Interface mutations in a minibinder against a DUF29 protein

The target was a DUF29 domain-containing protein from Pleurocapsales, and the sequence used may represent a single domain of it.

Target sequence: MMVNEARLYNQDFNLWLEQTAIAIKNQDVANMDWEGLLETIEDMGASEKRALRSYVKRLIEHILKLKYWESERQYNQKHWEKEIVNFREEIKDILKDSPSLNSYLEENYQDWFRKSVKAMAKEFDLPKDIFEPLETILKDE

Starting minibinder, 65 residues: SELERMYEPIAELIVLYGKNLGLVSDDDEVTDETIRRAAERFPSDVDSAEARLFRAMLDFARAHL

Predicted structure:
């Protein structure tokens, strides 16, 4: 992932937050970082969204490990199974507390799965074009 | 005007954040009433850089309703 190192947003996020609030108070249109503001609002308003994304990605990765990382399974199977139970419980709790996040999850799930497969493929062999439906990974087994 | 060009994107972001926080309904449109509701429900006693940013957005939008 490439990040623009020149933007204040990337250099000192806390200072960027403070300066952006001041710019809004002063109605300083010329100095508004609209891209950063959108990113911040999406991230701030998504503290549960961020947690949900993290748990779903970790759940996907552990399911892929359990199913396909054969060389490590004999040493890690019980640990991965325990983590899978934990991640499913955390996801259920988030969705119970914030039901509006169901559509967020559904809209983003395919992208998150694809990215998780790409990350795991750097560690072990995976079948070509692998995909698991959301309801399959969330199924309490 | 310059202020109208600033108002619309800020109002859109207020409603986006309000939906994510449950301050307003997922079905709510960007309207004066939706912004007022978000402003009423946003905690006044939270003091973080993020909260100060969002409060600045709310204060700006409410001044231009």
């Amino acid at each position: 992932m490439m990040v623009n190192e020149a933007r204040l947003y990337n250099q000192d996020f806390n200072l960027w937050l403070e300066q952006t609030a001041i710019a809004i108070k002063n109605q300083d249109v010329a100095n508004m970082d609209w891209e950063g503001l959108l990113e911040t609002i999406e991230d701030m308003g998504a503290s549960e969204k961020r947690a949900l994304r993290s748990y779903v990605k970790r759940l996907i990765e552990h399911i892929l490990k359990l199913k396909y990382w054969e060389s490590e399974r004999q040493y890690n199977q019980k640990h991965w199974e325990k983590e899978i139970v934990n991640f499913r419980e955390e996801i259920k709790d988030i969705l119970k507390d914030s039901p509006s996040l169901n559509s967020y999850l559904e809209e983003n799930y395919q992208d998150w799965f694809r990215k998780s497969v790409k990350a795991m493929a750097k560690e072990f062999d995976l079948p070509k074009d692998i995909f698991e439906p959301l309801e399959t990974i969330l199924k309490d087994e | 005007s310059e202020l109208e060009r600033m108002y619309e994107p800020i109002a859109e972001l207020i409603v986006l954040y309000g939906k994510n926080l449950g301050l307003v309904s997922d079905d709510d449109e960007v309207t004066d009433e939706t912004i007022r509701r978000a402003a009423e429900r946003f905690p006044s006693d939270v003091d973080s850089a993020e909260a100060r940013l969002f409060r600045a957005m709310l204060d700006f939008a409410r001044a231009h309703l």

The site was a mostly helical, largely hydrophobic surface that included target L17, A21, I24, W34, L37, I41 and M44. The starting binder lay against it with helices 1 and 3. All structures and binding outcomes described here came from computation, with no experimental measurement behind them. Each design was made from, and compared with, the best sequence so far, termed the parent sequence. Mutations always refer to the binder.

Design 1. M6V+E50Y replaced a methionine that touched target I24, Q27, V29, M32 and W34, and a glutamate that lay against target L17 and M44. Predicted affinity fell. No reliable binding geometry emerged, so the cost could not be divided between the shorter, branched valine and the bulkier tyrosine.

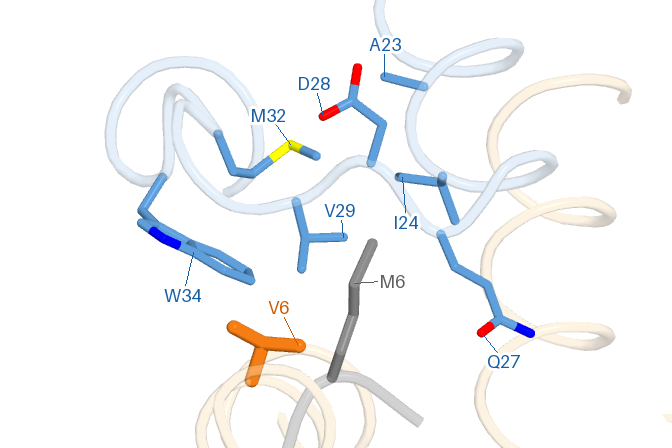
M6V near target I24, V29, M32 and W34, with the old side chain in gray, the new one in orange and target residues in blue. Dashes in these pictures mark polar contacts in a single prediction; the discussion ignores those that don't recur across predictions.

Design 2. Y17R+L21M altered helix 1, where the tyrosine had rested on target I41, M44 and G45 and the leucine had no consistent partner. The design ranked higher and became the parent sequence. Binder R17 kept the contact with target M44 and formed a salt bridge with target E48. Binder N20 and M21 made backbone hydrogen bonds with target S100, and binder P43 reached target D97. Charge pairing and engagement of this second target segment may both have helped.

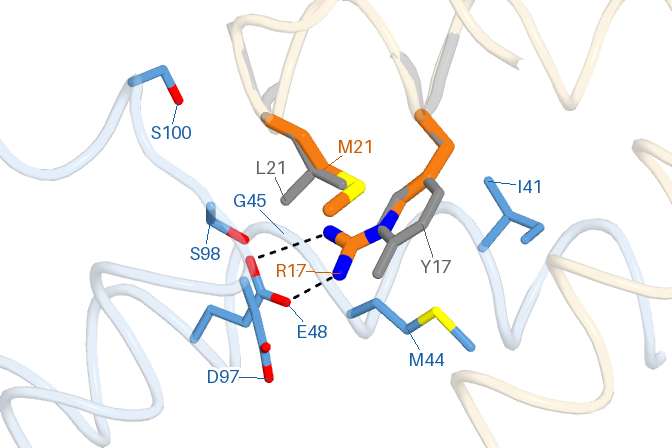
Y17R+L21M near target M44, E48 and S100, with the old binder laid onto the new pose.

Design 3. M6S put a small polar residue in place of the methionine that spanned target I24, Q27, V29, M32 and W34. Predicted affinity was essentially unchanged, and the mutation was not kept. Serine still touched target V29 and W34, while binder E2 gained target A30 and binder F60 gained target V29, perhaps compensating for the lost bulk.

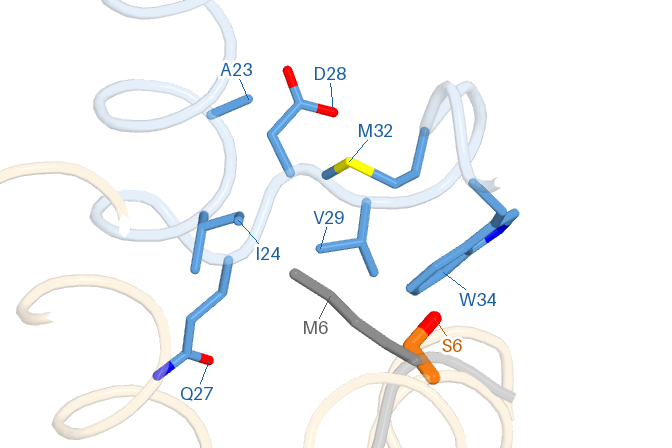
M6S near target I24, Q27, V29 and W34.

Design 4. L16V+R17I exchanged a leucine on target I41 and the arginine that bridged to target E48 beside M44. The design ranked far lower and could not be placed on the target with confidence. Isoleucine cannot form the salt bridge, and adjacent β-branched residues may also have weakened helix 1.

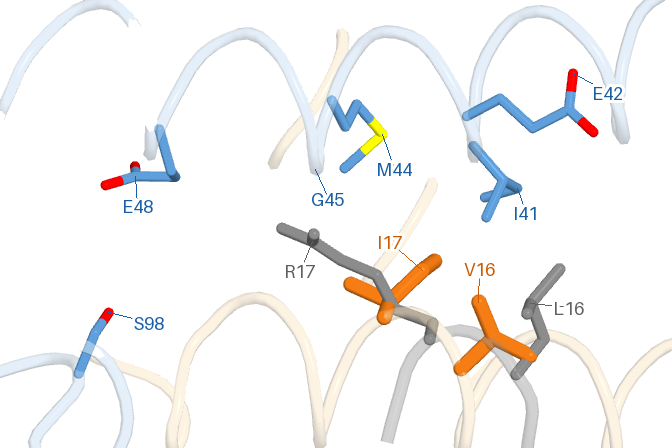
L16V+R17I near target I41, M44 and E48.

Design 5. L13Y introduced an aromatic ring where leucine had fitted against target L37, L38 and I41. The mutation was predicted to destabilize the complex severely. The binding mode was left uncertain, but the rigid ring was plausibly too large for this aliphatic patch.

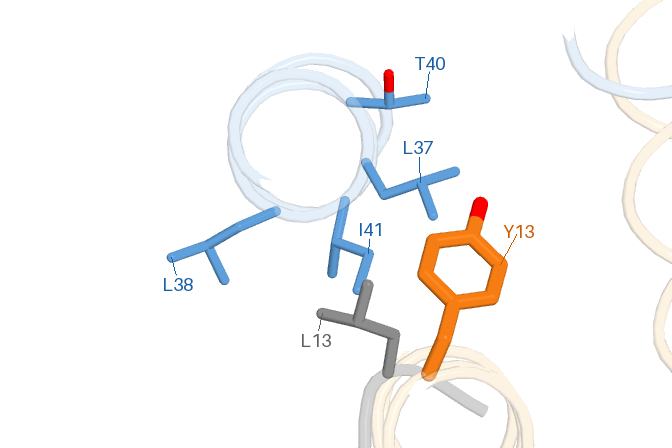
L13Y near target L37, L38 and I41.

Design 6. P9M+N20Q changed a proline on target W34 and an asparagine that made a backbone hydrogen bond to target S100. Predicted affinity rose, and both mutations entered the parent sequence. Those contacts persisted, while binder Q20 lay against target I41 and hydrogen-bonded to its backbone. Binder R17 also reached I41, as binder M57 left it. Glutamine's extra length may have allowed the new bond, and methionine generally suits a helix better than proline, but neither mutation was tested alone.

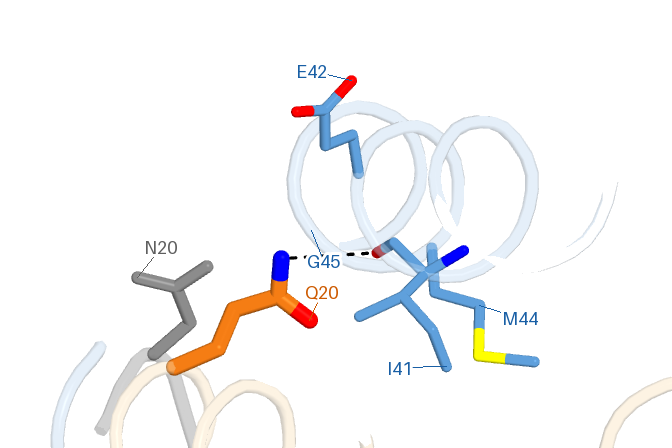
N20Q near target I41, E42, M44 and G45.

Design 7. R17Y+M57K replaced the arginine engaging target I41, M44 and E48, and a helix 3 methionine that only grazed target I24 and L37. The result was far inferior by the score, with no dependable model of the complex. Tyrosine had been accommodated in the starting binder, so a lysine charge near hydrophobic residues may have compounded the loss of the salt bridge.

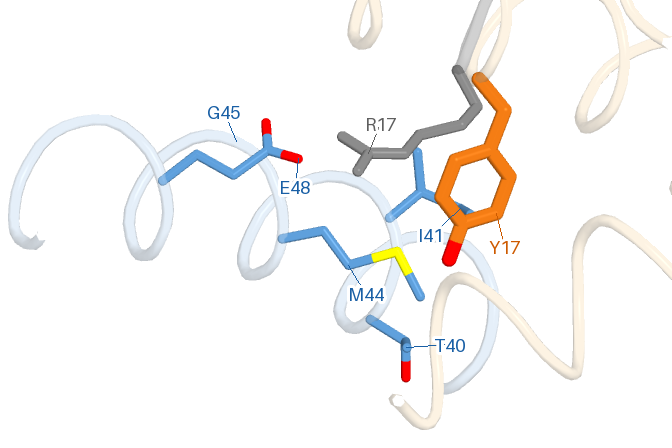
R17Y near target I41, M44 and E48, with the variant laid onto the earlier design's pose.

Design 8. R17F+E50A substituted the same salt-bridging arginine together with the glutamate lying on target L17 and M44. Predicted affinity fell sharply. Phenylalanine still covered target I41 and M44 but could not pair with E48, and alanine retained only M44. The bond from binder Q20 to target I41 also disappeared, as did a salt bridge between binder D45 and target K96. Hydrophobic contact seemingly could not make up for these losses.

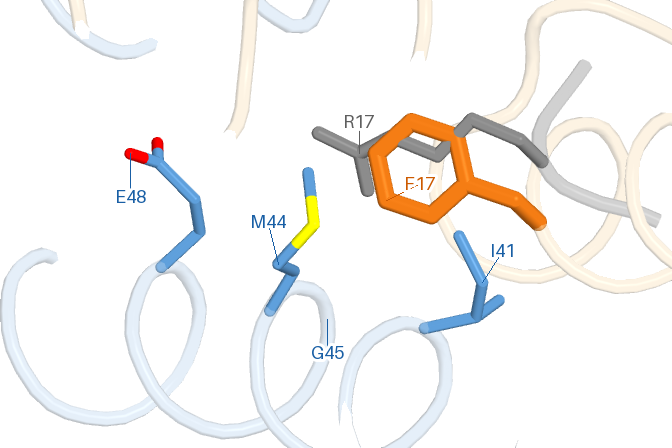
R17F near target I41, M44, G45 and E48.

Design 9. L23I+L53R affected a loop leucine in marginal contact with target D97 and P99, and a helix 3 leucine seated on target T20, A21 and L37. The pair was expected to reduce affinity greatly, and the binder's placement was unresolved. Forcing arginine into a largely nonpolar site seemed the likelier cause, although the loop mutation may have contributed.

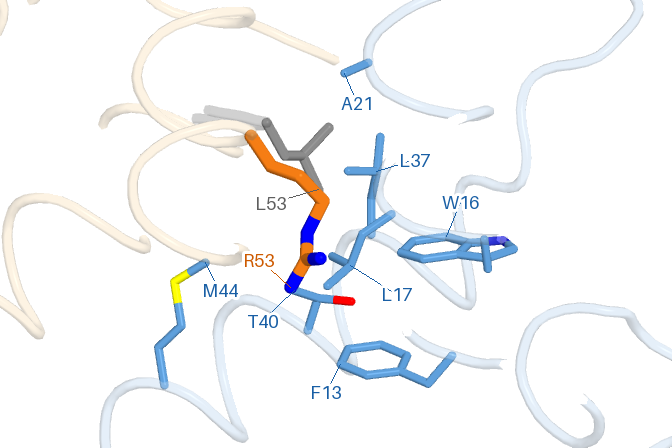
L53R near target L17, A21 and L37, with the variant laid onto the earlier design's pose.

Design 10. L13Q gave a polar side chain to the position facing target L37 and L38. The design ranked about level with the parent sequence, which was retained. Glutamine kept both contacts, although binder L53 lost target L37. Set beside L13Y, this suggested that size and shape mattered more here than strict hydrophobicity.

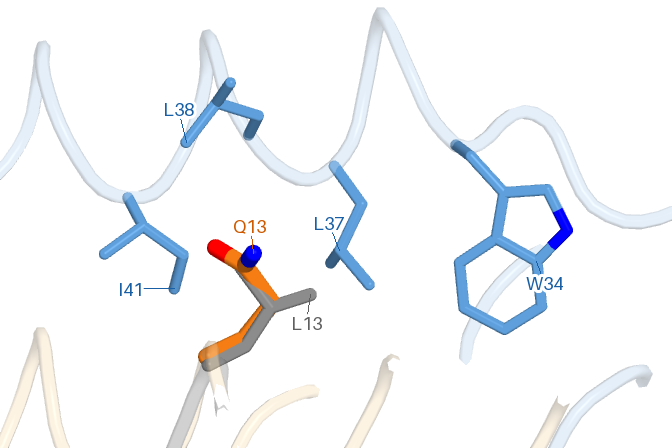
L13Q near target W34, L37, L38 and I41.

Design 11. A56M lengthened a helix 3 residue that touched target A21 and I24. It was superior by the score and was carried forward. Methionine lay against target A21 and K25, plausibly using the aliphatic stem of the lysine. Binder E50 gained target F13 and T40, and binder L23 settled on target P99, while other contacts lapsed, including binder I10 with target I24. The benefit may therefore have included a small reseating of the binder.

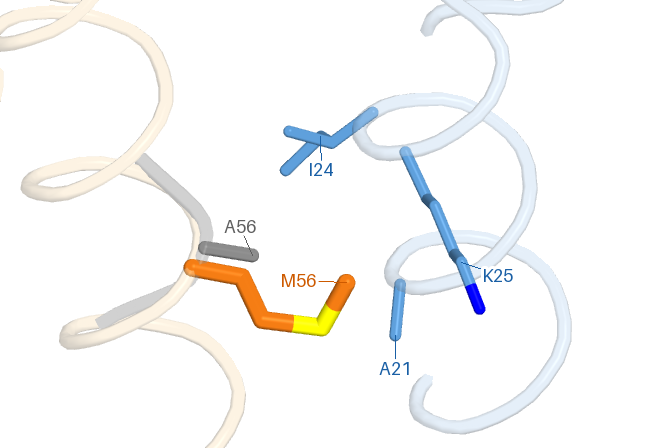
A56M near target A21, I24 and K25.

Design 12. P43L replaced the loop proline resting on target D97. The design ranked much lower. Leucine found no lasting contact, and the return of binder I10 to target I24 and binder A49 to target L17 did not compensate. The proline ring may have held the loop in a shape that met the target.

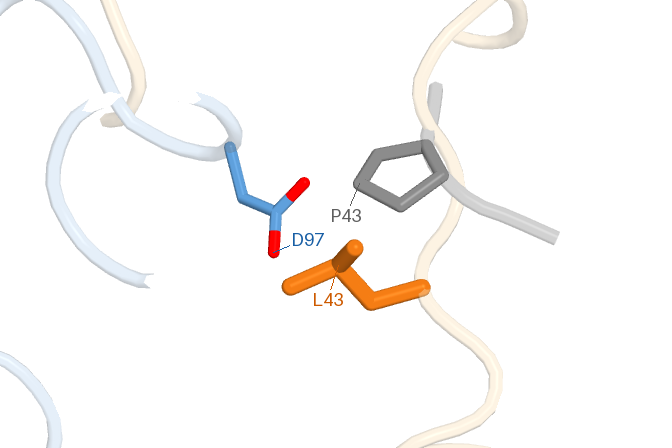
P43L near target D97.

Design 13. L13Y+F54L enlarged the residue against target W34, L37 and L38 while shrinking a helix 3 residue on target I41. Predicted affinity dropped steeply, and no trustworthy arrangement was obtained. As in design 5, tyrosine probably fitted poorly, and any room freed at binder position 54 did not rescue it.

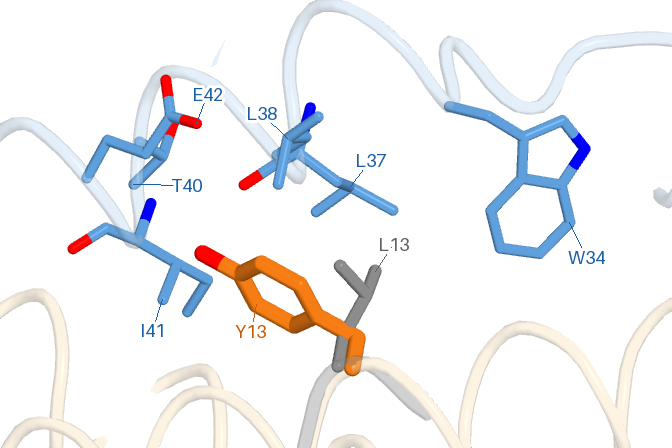
L13Y near target W34, L37, L38 and I41, with the variant laid onto the earlier design's pose.

Design 14. M21H+H64Y changed the methionine that touched target S98 and made backbone hydrogen bonds with S100, and a histidine that brushed target Q27. This design was inferior by the score. Binder H21 hydrogen-bonded to target S98 and the D97 backbone but gave up S100, and binder Y64 had no stable partner. Binder L23 also left target P99, and binder M6 left target M32. The new bonds were apparently worth less than the interactions lost.

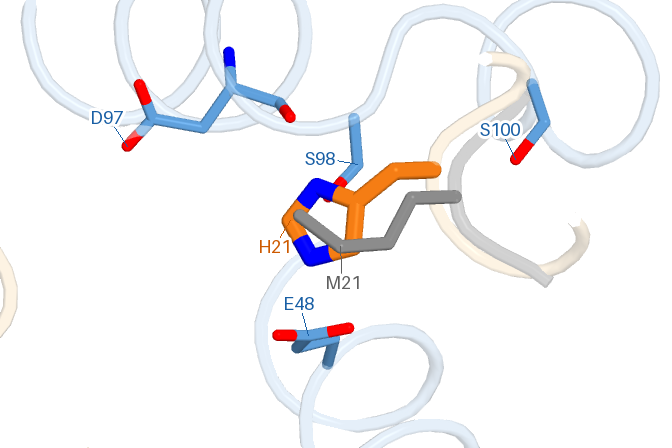
M21H near target E48, D97, S98 and S100.

Design 15. M6A+Q20D truncated the methionine on target Q27, V29, M32 and W34, and replaced the glutamine that touched target G45 and bonded to I41 and S100. Together they were predicted to destabilize the complex strongly. Alanine kept target V29 and W34, aspartate kept only the S100 bond, and binder M21 lost part of its hold on target S98 and S100. Since serine had been tolerated at binder position 6, suspicion fell more on aspartate, whose charged side chain cannot donate a hydrogen bond to a backbone carbonyl.

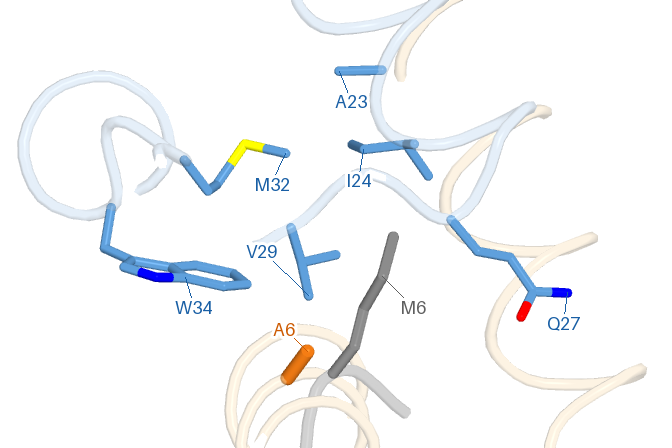
M6A near target Q27, V29, M32 and W34.

Design 16. R17K+E50R conserved the charge paired with target E48 and reversed that of the glutamate against target F13, L17, T40 and M44. A large fall in predicted affinity followed. Lysine bonded to the backbone of target I41 instead of pairing with E48, and binder Q20 lost its own bond to that backbone. Binder R50 traded target L17 for D43. Positive charge alone thus seemed unable to reproduce the geometry of binder R17, though either mutation could have carried the cost.

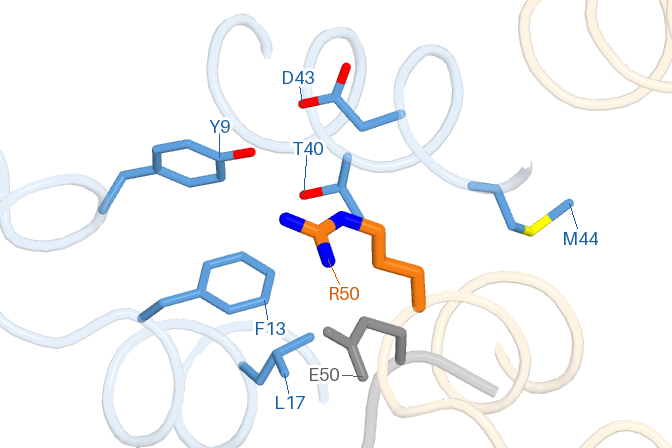
E50R near target F13, L17, T40, D43 and M44.

Design 17. I10K+M57N replaced an isoleucine on target W34 and the methionine lightly touching target I24 and L37. The design ranked far below the parent sequence and had no well-defined binding mode. Both new side chains would probably have had to shed water against a nonpolar surface.

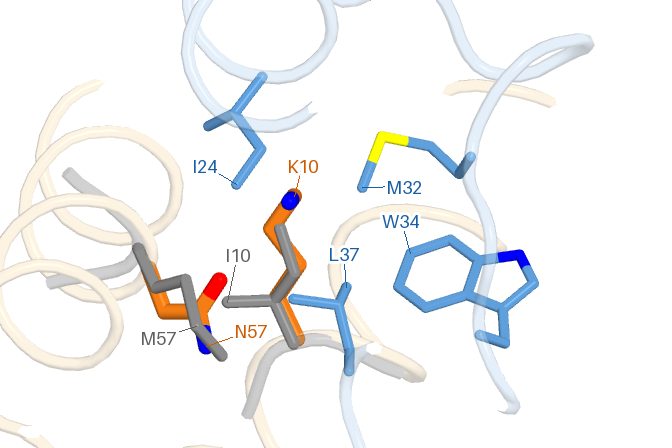
I10K+M57N near target I24, M32, W34 and L37, with the variant laid onto the earlier design's pose.

Design 18. M9I+M21L exchanged the methionine on target W34 and the one engaging target S98 and S100. These mutations were expected to reduce affinity substantially. Isoleucine still met W34, but leucine made only glancing contacts and lost the S100 bonds. Binder L23 and P43 also withdrew from target P99 and D97. This pattern pointed toward binder position 21 without isolating it.

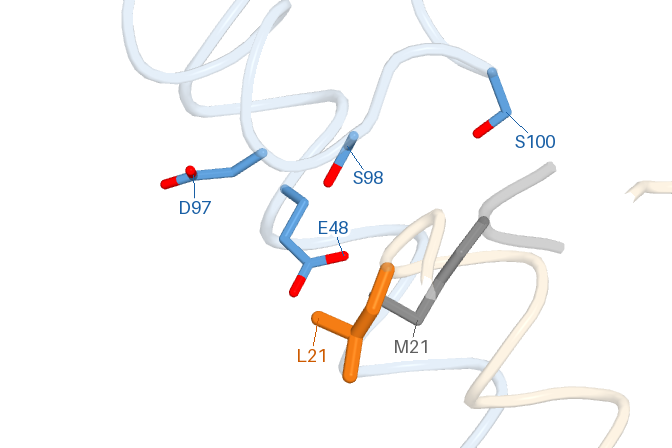
M21L near target E48, D97, S98 and S100.

Design 19. L23N placed an amide where the loop leucine had leaned on target P99. Predicted affinity fell markedly. Asparagine made no persistent contact, and binder M21 lost target S98 and a bond to S100, although binder R41 gained a hydrogen bond to the backbone of target K96. Leucine against the proline ring had probably steadied this edge of the interface.

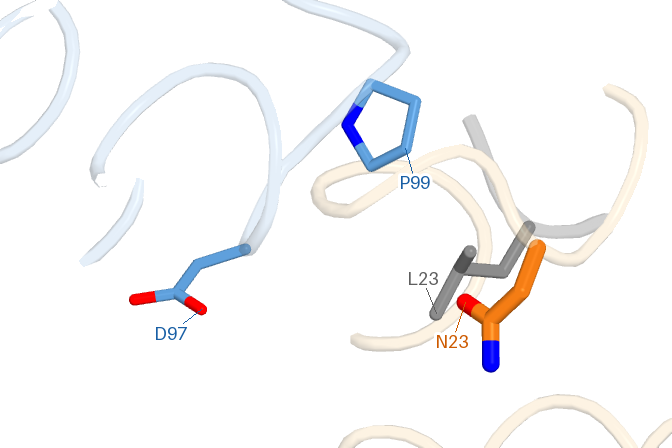
L23N near target D97 and P99.

The best sequence overall was design 11, which carried P9M+Y17R+N20Q+L21M+A56M. It ranked far higher than the starting binder, and its interface was predicted with confidence.

Final sequence: SELERMYEMIAELIVLRGKQMGLVSDDDEVTDETIRRAAERFPSDVDSAEARLFRMMLDFARAHL

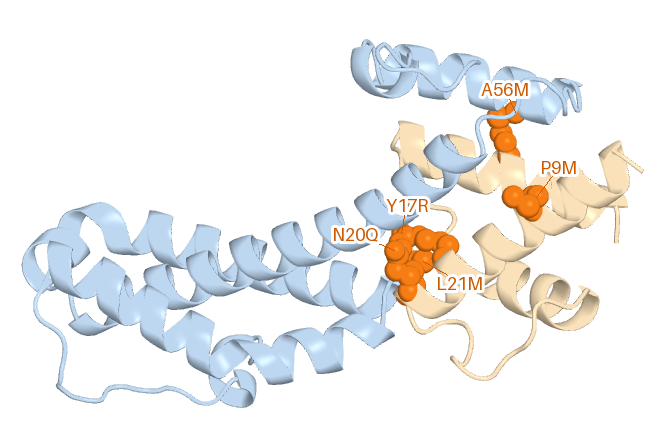
The whole final complex, with the target in pale blue, the binder in pale orange and side chains that differ from the start as orange spheres.

Taken together, the predictions favored a hydrophobic binder face with precisely placed polar groups at its edge. Binder M6, M9, I10 and L13 gathered around target W34, binder L16 and F54 covered target I41, and binder L53 sat among target L17, A21 and L37. Methionine was preferred to alanine at binder position 56, beside target K25. At the polar edge, the favored combination was binder R17 to pair with target E48, Q20 to reach the backbone of target I41, and M21 beside target S98 and S100. Single mutations supported keeping binder L23 against target P99 and binder P43 against target D97.

The predictions tolerated serine at binder position 6 and glutamine at 13, but disfavored tyrosine at 13. On the weaker evidence of paired mutations, they also argued against charged or polar residues at binder positions 10, 53 and 57, against aspartate at 20, and against replacing binder R17, M21 or E50.